# Redesigning a minibinder for an XRE family regulator

The target is an XRE family transcriptional regulator from the Patescibacteria group.

Target sequence: MKNKIQHKRYDIEKIKKLPRFDDILAEKLKDSEFKKRHLLAVRRLNLAQKIIEEREKTRMTQSAFAKELKTSQSFIARVESGNQNITVDVLMRMADVLSREQRRTVVFGISGTKKC

Starting binder: MDRELFDILVFVAVGGPLSREEYAARAERAEALLERAEREGKISPSNARFVRRVIRRLRSKARS

Here is the predicted structure of the unmutated complex.
Amino acid sequence: MKNKIQHKRYDIEKIKKLPRFDDILAEKLKDSEFKKRHLLAVRRLNLAQKIIEEREKTRMTQSAFAKELKTSQSFIARVESGNQNITVDVLMRMADVLSREQRRTVVFGISGTKKC
Amino acid sequence: MDRELFDILVFVAVGGPLSREEYAARAERAEALLERAEREGKISPSNARFVRRVIRRLRSKARS
Repeated sequence: MKNKIQHKRYDIEKIKKLPRFDDILAEKLKDSEFKKRHLLAVRRLNLAQKIIEEREKTRMTQSAFAKELKTSQSFIARVESGNQNITVDVLMRMADVLSREQRRTVVFGISGTKKC
Repeated sequence: MDRELFDILVFVAVGGPLSREEYAARAERAEALLERAEREGKISPSNARFVRRVIRRLRSKARS
């Protein structure tokens, strides 16, 4: 039989014995290099989700939004999946297009690490 | 977005190897959370598509 898991997805007994995901994440966050990457990923995902939501409020497709920004659809897709570094100038242009299309001020916030 | 779902998405983005069983468990949990969010009207269609892409990535890793 080829290793095609028709209705036996995975080893169920191993799944039941897995540590809780919260515990796995807490252990990994003890490593400072992982913590730095995790923080960056959190920030990128938050920004990506805000961009998706604001674009959807305008009813623009990714392609239409890319056209307004004079960039490619693939660039917008990468931004919205959290896989693209965005310059400040690009982010400002996104805010301008989104604000104009919605007739309101769109604000993108970036949270710093609190250190008191 | 549901906090647990968000944490799963972030963890996938960071990477780091997991067992096949862990990838499968994360995929199943993320799908359940997504379906609940859809039933409750708490997720936009574009965000739901993004989450499904991540779930497919988790399932692919669980099979490799």

All structures and outcomes here are computed predictions about the interface, not measurements.

## 1. p.Ser46Gln

Binder Ser46, in helix 3, hydrogen-bonds to target Glu56 through both backbone and side chain. What does glutamine do here?

Result: The modelled interaction gets much weaker, and no reliable pose emerges. Glutamine may be too long to reproduce serine's close hydrogen bonding.

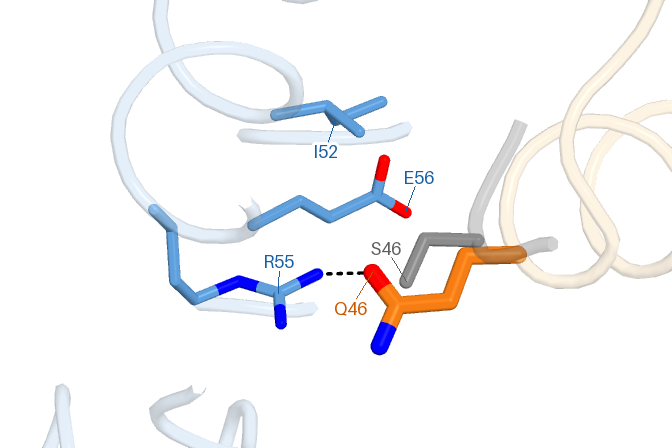
p.Ser46Gln, with the old side chain gray, the new one orange, and target Ile52, Arg55 and Glu56 blue. Only one of the repeated predictions is pictured each time, with dashes for its possible hydrogen bonds; the discussion ignores those that don't recur across predictions.

## 2. p.Glu21Asn

Binder Glu21, in helix 2, rests against target Asp11, Lys14 and Ile15. How does asparagine compare?

Result: The modelled interaction weakens sharply, leaving the binder's placement uncertain. Glutamate's reach, or its negative charge near target Lys14, probably matters.

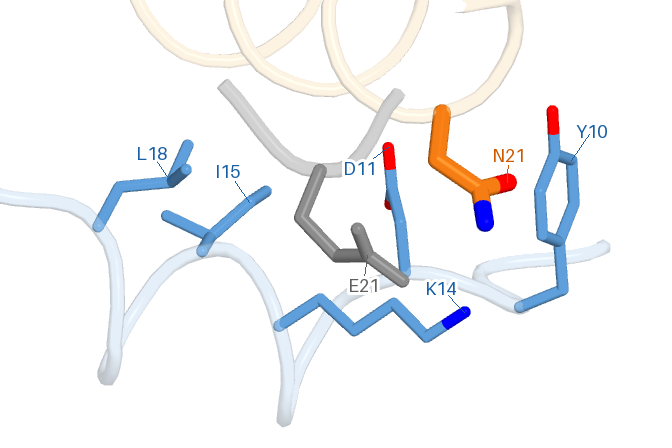
p.Glu21Asn beside target Asp11, Lys14 and Ile15.

## 3. p.Ile8Glu/p.Ala24Ser

Binder Ile8 (helix 1) touches target Phe21, and binder Ala24 (helix 2) touches target Tyr10. What if both become polar?

Result: A much weaker modelled interaction follows, without a dependable pose. These aromatic rings may prefer nonpolar neighbours, though either substitution could be responsible.

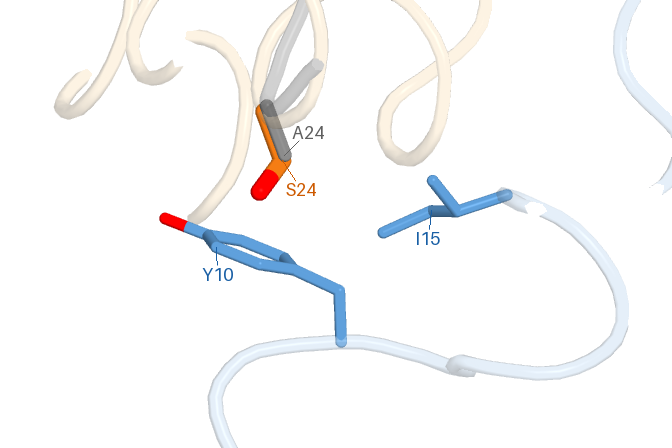
p.Ala24Ser, laid onto the incumbent's pose, near target Tyr10 and Ile15.

## 4. p.Ala25Phe

In helix 2, binder Ala25 just grazes target Ile15 and Leu18. What happens with an aromatic ring?

Result: The modelled interaction gets weaker, and the docking is uncertain. The gap may be too small for phenylalanine.

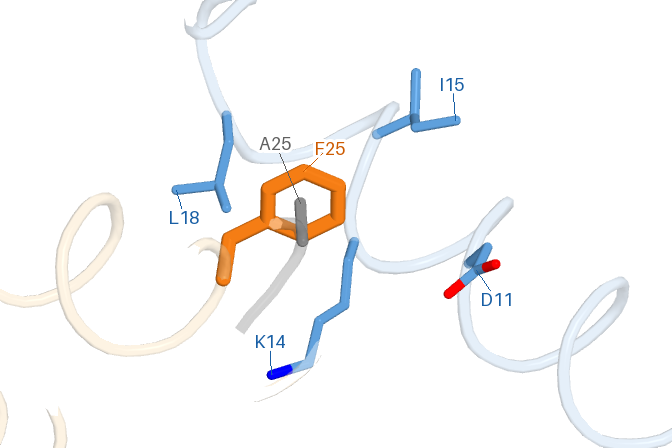
p.Ala25Phe near target Ile15 and Leu18.

## 5. p.Phe6Lys/p.Glu22Ala/p.Phe50Leu

The binder's Phe6 meets target Val42, Leu45 and Asn46; its Glu22 meets target Leu18 and Ile24; its Phe50 meets target Leu45 and Ser81. What comes of changing these three, one per helix?

Result: The modelled interaction weakens, with no settled pose. Placing lysine's charge against a hydrophobic patch is a plausible cause, but it is not isolated.

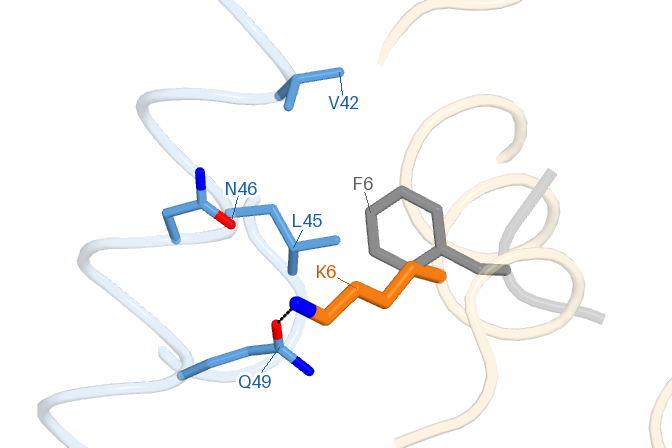
p.Phe6Lys facing target Val42, Leu45 and Asn46.

## 6. p.Ala13Arg/p.Ala30Met/p.Ala32Ser

Binder Ala13, in helix 1, brushes target Ala41, while binder Ala30 and Ala32, in helix 2, make no lasting contact. What does replacing all three do?

Result: The modelled interaction gets stronger, and this variant replaces the start as the incumbent. Binder Arg13 hydrogen-bonds to target Asn83 and the backbone of target Ser81. Elsewhere, binder Ser46 gains a hydrogen bond to target Arg55. Arginine's long polar reach is the likeliest explanation, since the other two new residues still lack steady contacts.

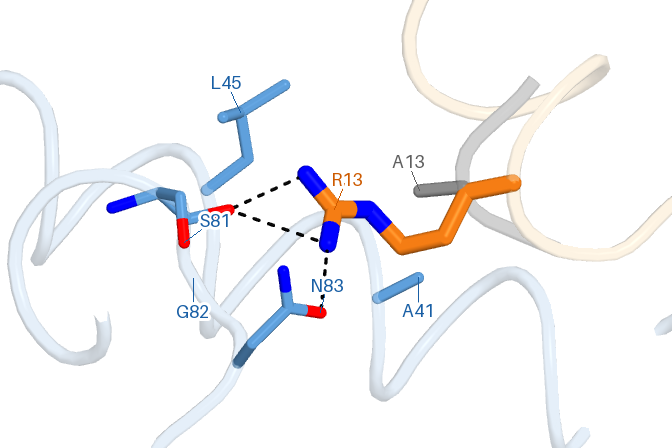
p.Ala13Arg with target Ala41, Ser81 and Asn83.

## 7. p.Ala25Leu

Binder Ala25 still only skims target Ile15 and Leu18. How does leucine fare?

Result: The modelled interaction is weaker. Leucine reaches target Leu18, but binder Glu21 loses its contact with target Tyr10 and its hydrogen bond to target Asp11. As with phenylalanine, the bulk may displace helix 2.

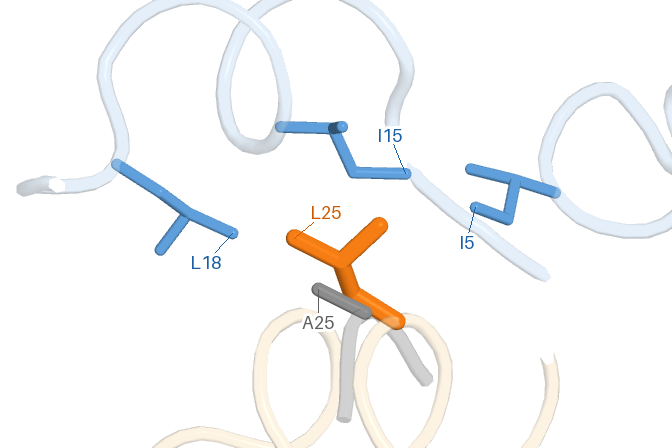
p.Ala25Leu near target Ile5, Ile15 and Leu18.

## 8. p.Val14Thr/p.Glu21Lys

Binder Val14, in helix 1, contacts target Phe34, Arg37 and His38. Binder Glu21 lies against target Tyr10, Lys14 and Ile15 and hydrogen-bonds to the backbone of target Asp11. What do a hydroxyl and a reversed charge bring?

Result: The modelled interaction becomes far weaker. Threonine keeps valine's packing but loses the backbone hydrogen bond to target Arg37, while lysine retains only target Tyr10. Repulsion from target Lys14 may contribute.

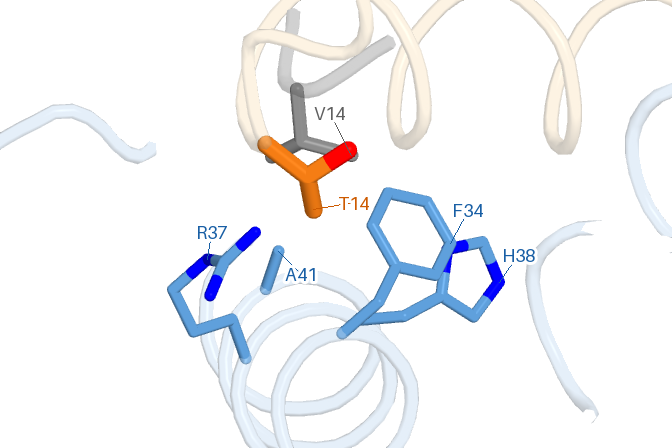
p.Val14Thr beside target Phe34, Arg37 and His38.

## 9. p.Ile8Phe/p.Phe11His/p.Phe50Leu

Binder Ile8 and Phe11 share target Phe21, the latter also touching target Ile24, Lys28 and Phe34. Binder Phe50 contacts target Ser81. What follows from exchanging all three?

Result: The modelled interaction weakens greatly. The binder docks differently, with positions 8 and 11 disengaged and its Leu50 against target Val42. Histidine may be too polar to anchor helix 1, though its role is not isolated.

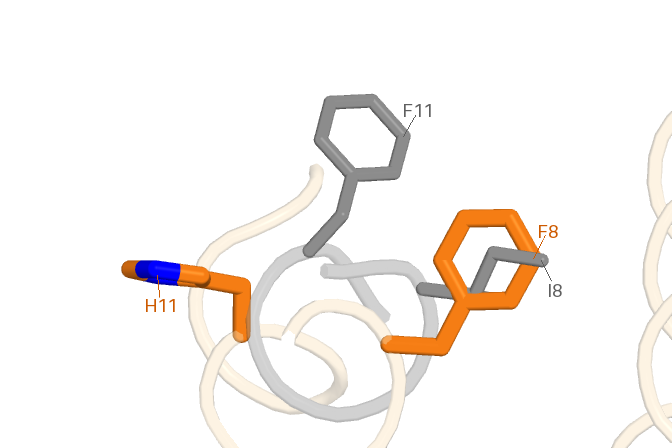
p.Ile8Phe/p.Phe11His, with the incumbent laid onto the variant's pose.

## 10. p.Phe11Gln/p.Glu21Asp

Binder Phe11 sits among target Phe21, Ile24, Lys28 and Phe34, and binder Glu21 bonds to the backbone of target Asp11. What about an amide and a shorter acid?

Result: The modelled interaction is much weaker, and no trustworthy pose appears. Lost hydrophobic packing, lost reach or both could explain it.

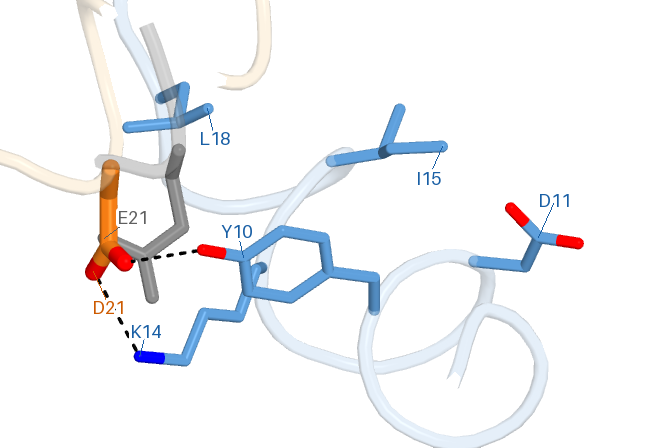
p.Glu21Asp near target Tyr10, Asp11 and Lys14.

## 11. p.Arg20Ile/p.Phe50Val

Binder Arg20, in helix 2, hardly reaches target Tyr10, and binder Phe50 leans on target Ser81. How do two branched hydrophobic residues compare?

Result: A stronger modelled interaction makes this the incumbent. Isoleucine packs against target Tyr10, valine keeps target Ser81, and binder Ser46 gains target Ile52. Covering the tyrosine may help, as may a smaller residue letting helix 3 settle.

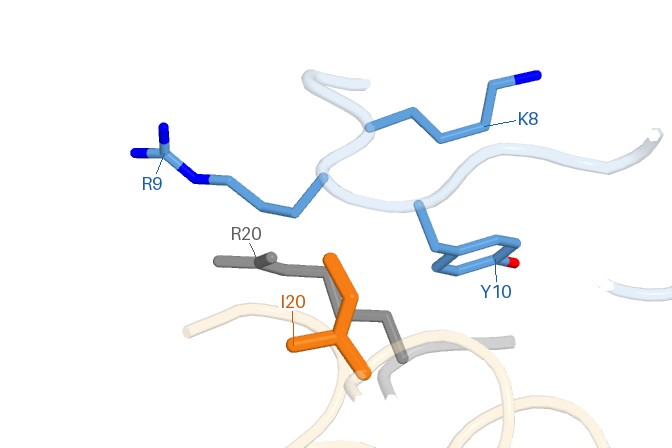
p.Arg20Ile beside target Lys8, Arg9 and Tyr10.

## 12. p.Gly15Thr/p.Glu21Lys

Binder Gly15, in the loop after helix 1, forms a backbone hydrogen bond with target Lys28. Binder Glu21 contacts target Tyr10, Asp11, Lys14 and Ile15. What do threonine and lysine do together?

Result: The modelled interaction weakens steeply, and the pose is unresolved. Charge reversal is again suspect, although threonine could also strain the loop.

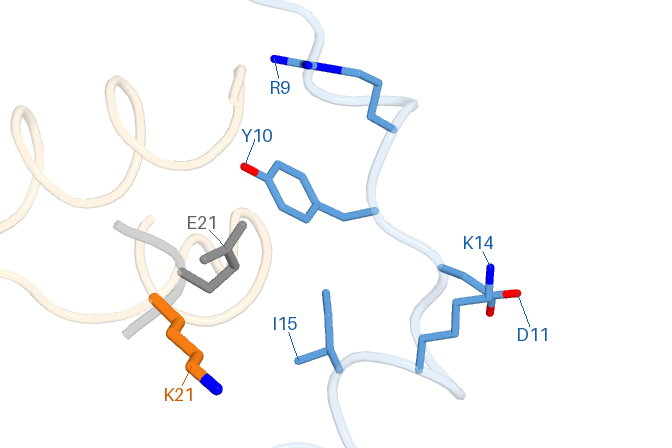
p.Glu21Lys with target Tyr10, Asp11 and Lys14.

## 13. p.Phe6Trp/p.Ile20Phe/p.Glu21Tyr

Binder Phe6 touches target Val42, Leu45, Asn46 and Gln49, while binder Ile20 and Glu21 both meet target Tyr10. What if each becomes a larger, aromatic residue?

Result: The modelled interaction gets much weaker, with no convincing placement. Crowding or removal of glutamate's hydrogen bond may be responsible.

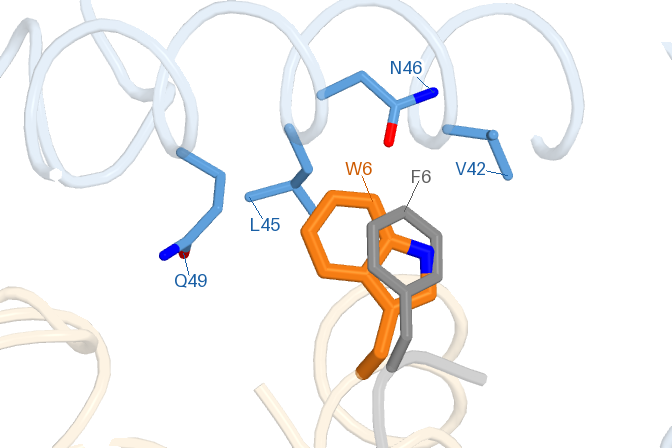
p.Phe6Trp facing target Val42, Leu45, Asn46 and Gln49.

## 14. p.Arg13Leu/p.Val50Ala

Binder Arg13 hydrogen-bonds to target Asn83 but lies near the similarly charged target Arg44. Binder Val50 touches target Ser81. How do smaller, neutral side chains fare?

Result: The modelled interaction weakens. Leucine contacts target Gly82 and Asn83 without hydrogen bonding, and alanine makes no steady contact. These losses apparently outweigh any relief from repulsion.

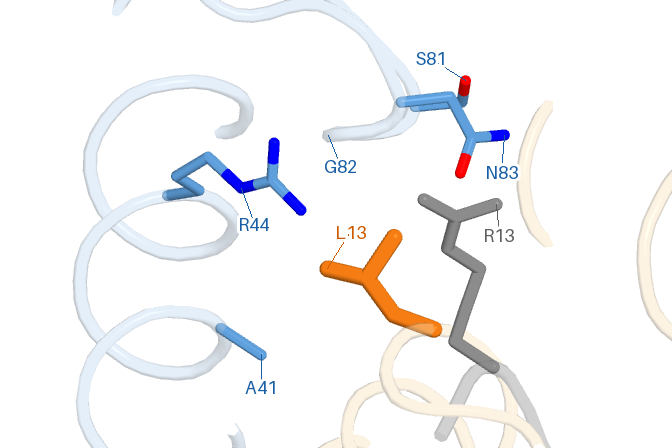
p.Arg13Leu near target Arg44, Gly82 and Asn83.

## 15. p.Arg13Leu/p.Glu21Asp

Binder Arg13 and Glu21 hydrogen-bond to target Asn83 and Asp11, respectively. What happens when both are shortened?

Result: The modelled interaction is far weaker, and the pose changes. Leucine lies against target Ala41 and Leu45, while aspartate has no lasting partner, suggesting that negative charge alone is insufficient there.

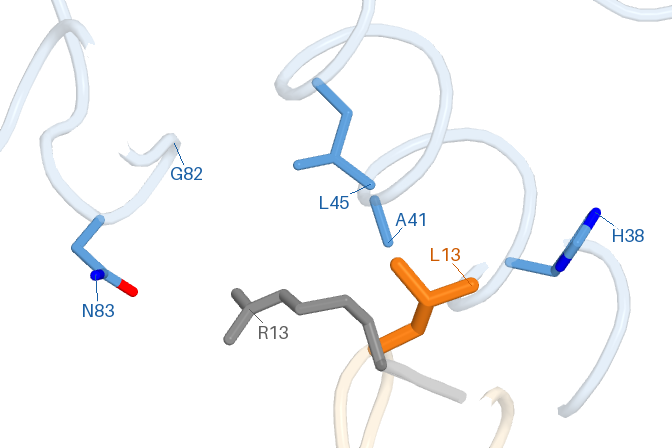
p.Arg13Leu with target Ala41, Leu45 and Asn83.

## 16. p.Gly15Leu

Binder Gly15 engages target Lys28 through a backbone hydrogen bond. What does adding a leucine side chain do?

Result: The modelled interaction becomes much weaker, and the binder cannot be placed reliably. In this setting, the loop may depend on glycine's flexibility or small size.

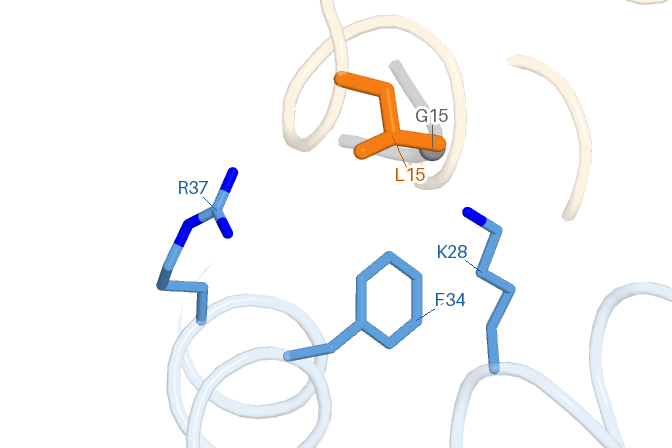
p.Gly15Leu near target Lys28, Phe34 and Arg37.

## 17. p.Asn47Lys

Binder Asn47, in helix 3, lightly brushes target Gln49 and Ile52. How does lysine compare?

Result: The modelled interaction strengthens, and this variant becomes the incumbent. Lysine packs along target Gln49, Ile52 and Glu53, forming a salt bridge with that glutamate. Its length and positive charge probably both suit this site.

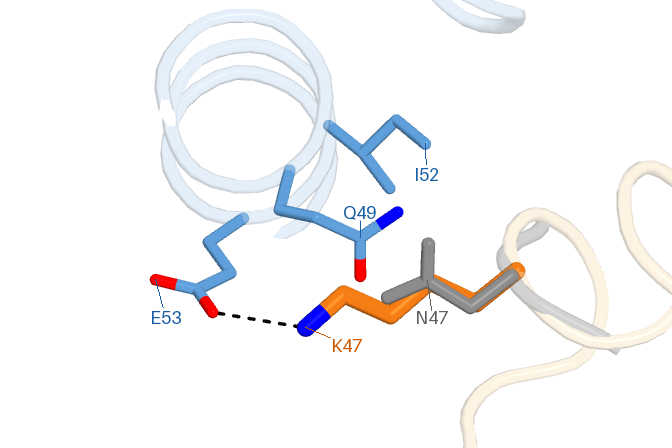
p.Asn47Lys beside target Gln49, Ile52 and Glu53.

## 18. p.Ile8Gly/p.Gly15Leu/p.Ala25Leu

The binder's Ile8 rests on target Phe21; its Gly15 now only grazes target Lys28 and Phe34; its Ala25 skims target Ile15 and Leu18. What does redistributing bulk do?

Result: The modelled interaction gets weaker. Binder Leu15 contacts target Ile24, Lys28 and Phe34, so leucine can fit there in this combination, and binder Leu25 meets target Lys14 and Leu18. However, glycine scarcely reaches target Phe21, and binder Val10 loses target His38 and Ala41. A loosened helix 1 may outweigh the added packing.

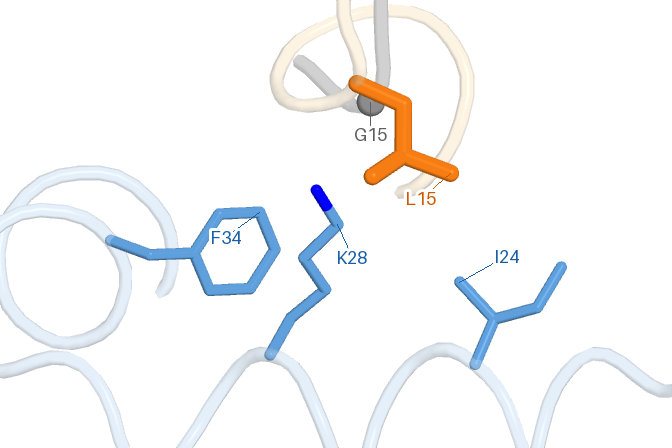
p.Gly15Leu with target Ile24, Lys28 and Phe34.

## What this target wants

The best design is variant 17, carrying p.Ala13Arg/p.Arg20Ile/p.Ala30Met/p.Ala32Ser/p.Asn47Lys/p.Phe50Val. Its modelled interaction is much stronger than the starting binder's, and its interface is confidently predicted.

Final binder: MDRELFDILVFVRVGGPLSIEEYAARAERMESLLERAEREGKISPSKARVVRRVIRRLRSKARS

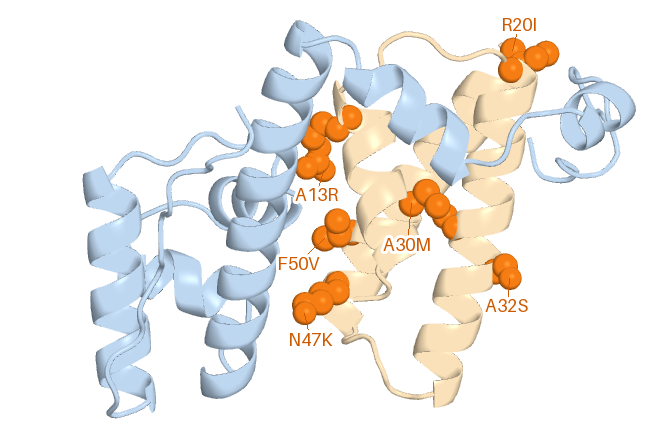
The final complex, with the target pale blue, the binder pale orange and side chains that differ from the start as orange spheres.

The predictions favor a hydrophobic face on binder helix 1, where Phe6, Ile8, Val10, Phe11 and Val14 cover target Phe21, Phe34, Val42 and Leu45. On helix 2, they favor glutamate at position 21, bonded to the backbone of target Asp11: every variant replacing it has a much weaker modelled interaction. On helix 3, they favor a small Ser46 against target Glu56 and a long, positive Lys47 beside target Glu53.

Binder Arg13 reaching the target loop, Ile20 covering target Tyr10 and Val50 against target Ser81 also appear favorable, though none is tested alone.

The predictions disfavor bulk at binder position 25 and replacement of binder Gly15. Less certainly, because those substitutions come in combinations, they also disfavor polar residues at binder positions 6, 8 and 11.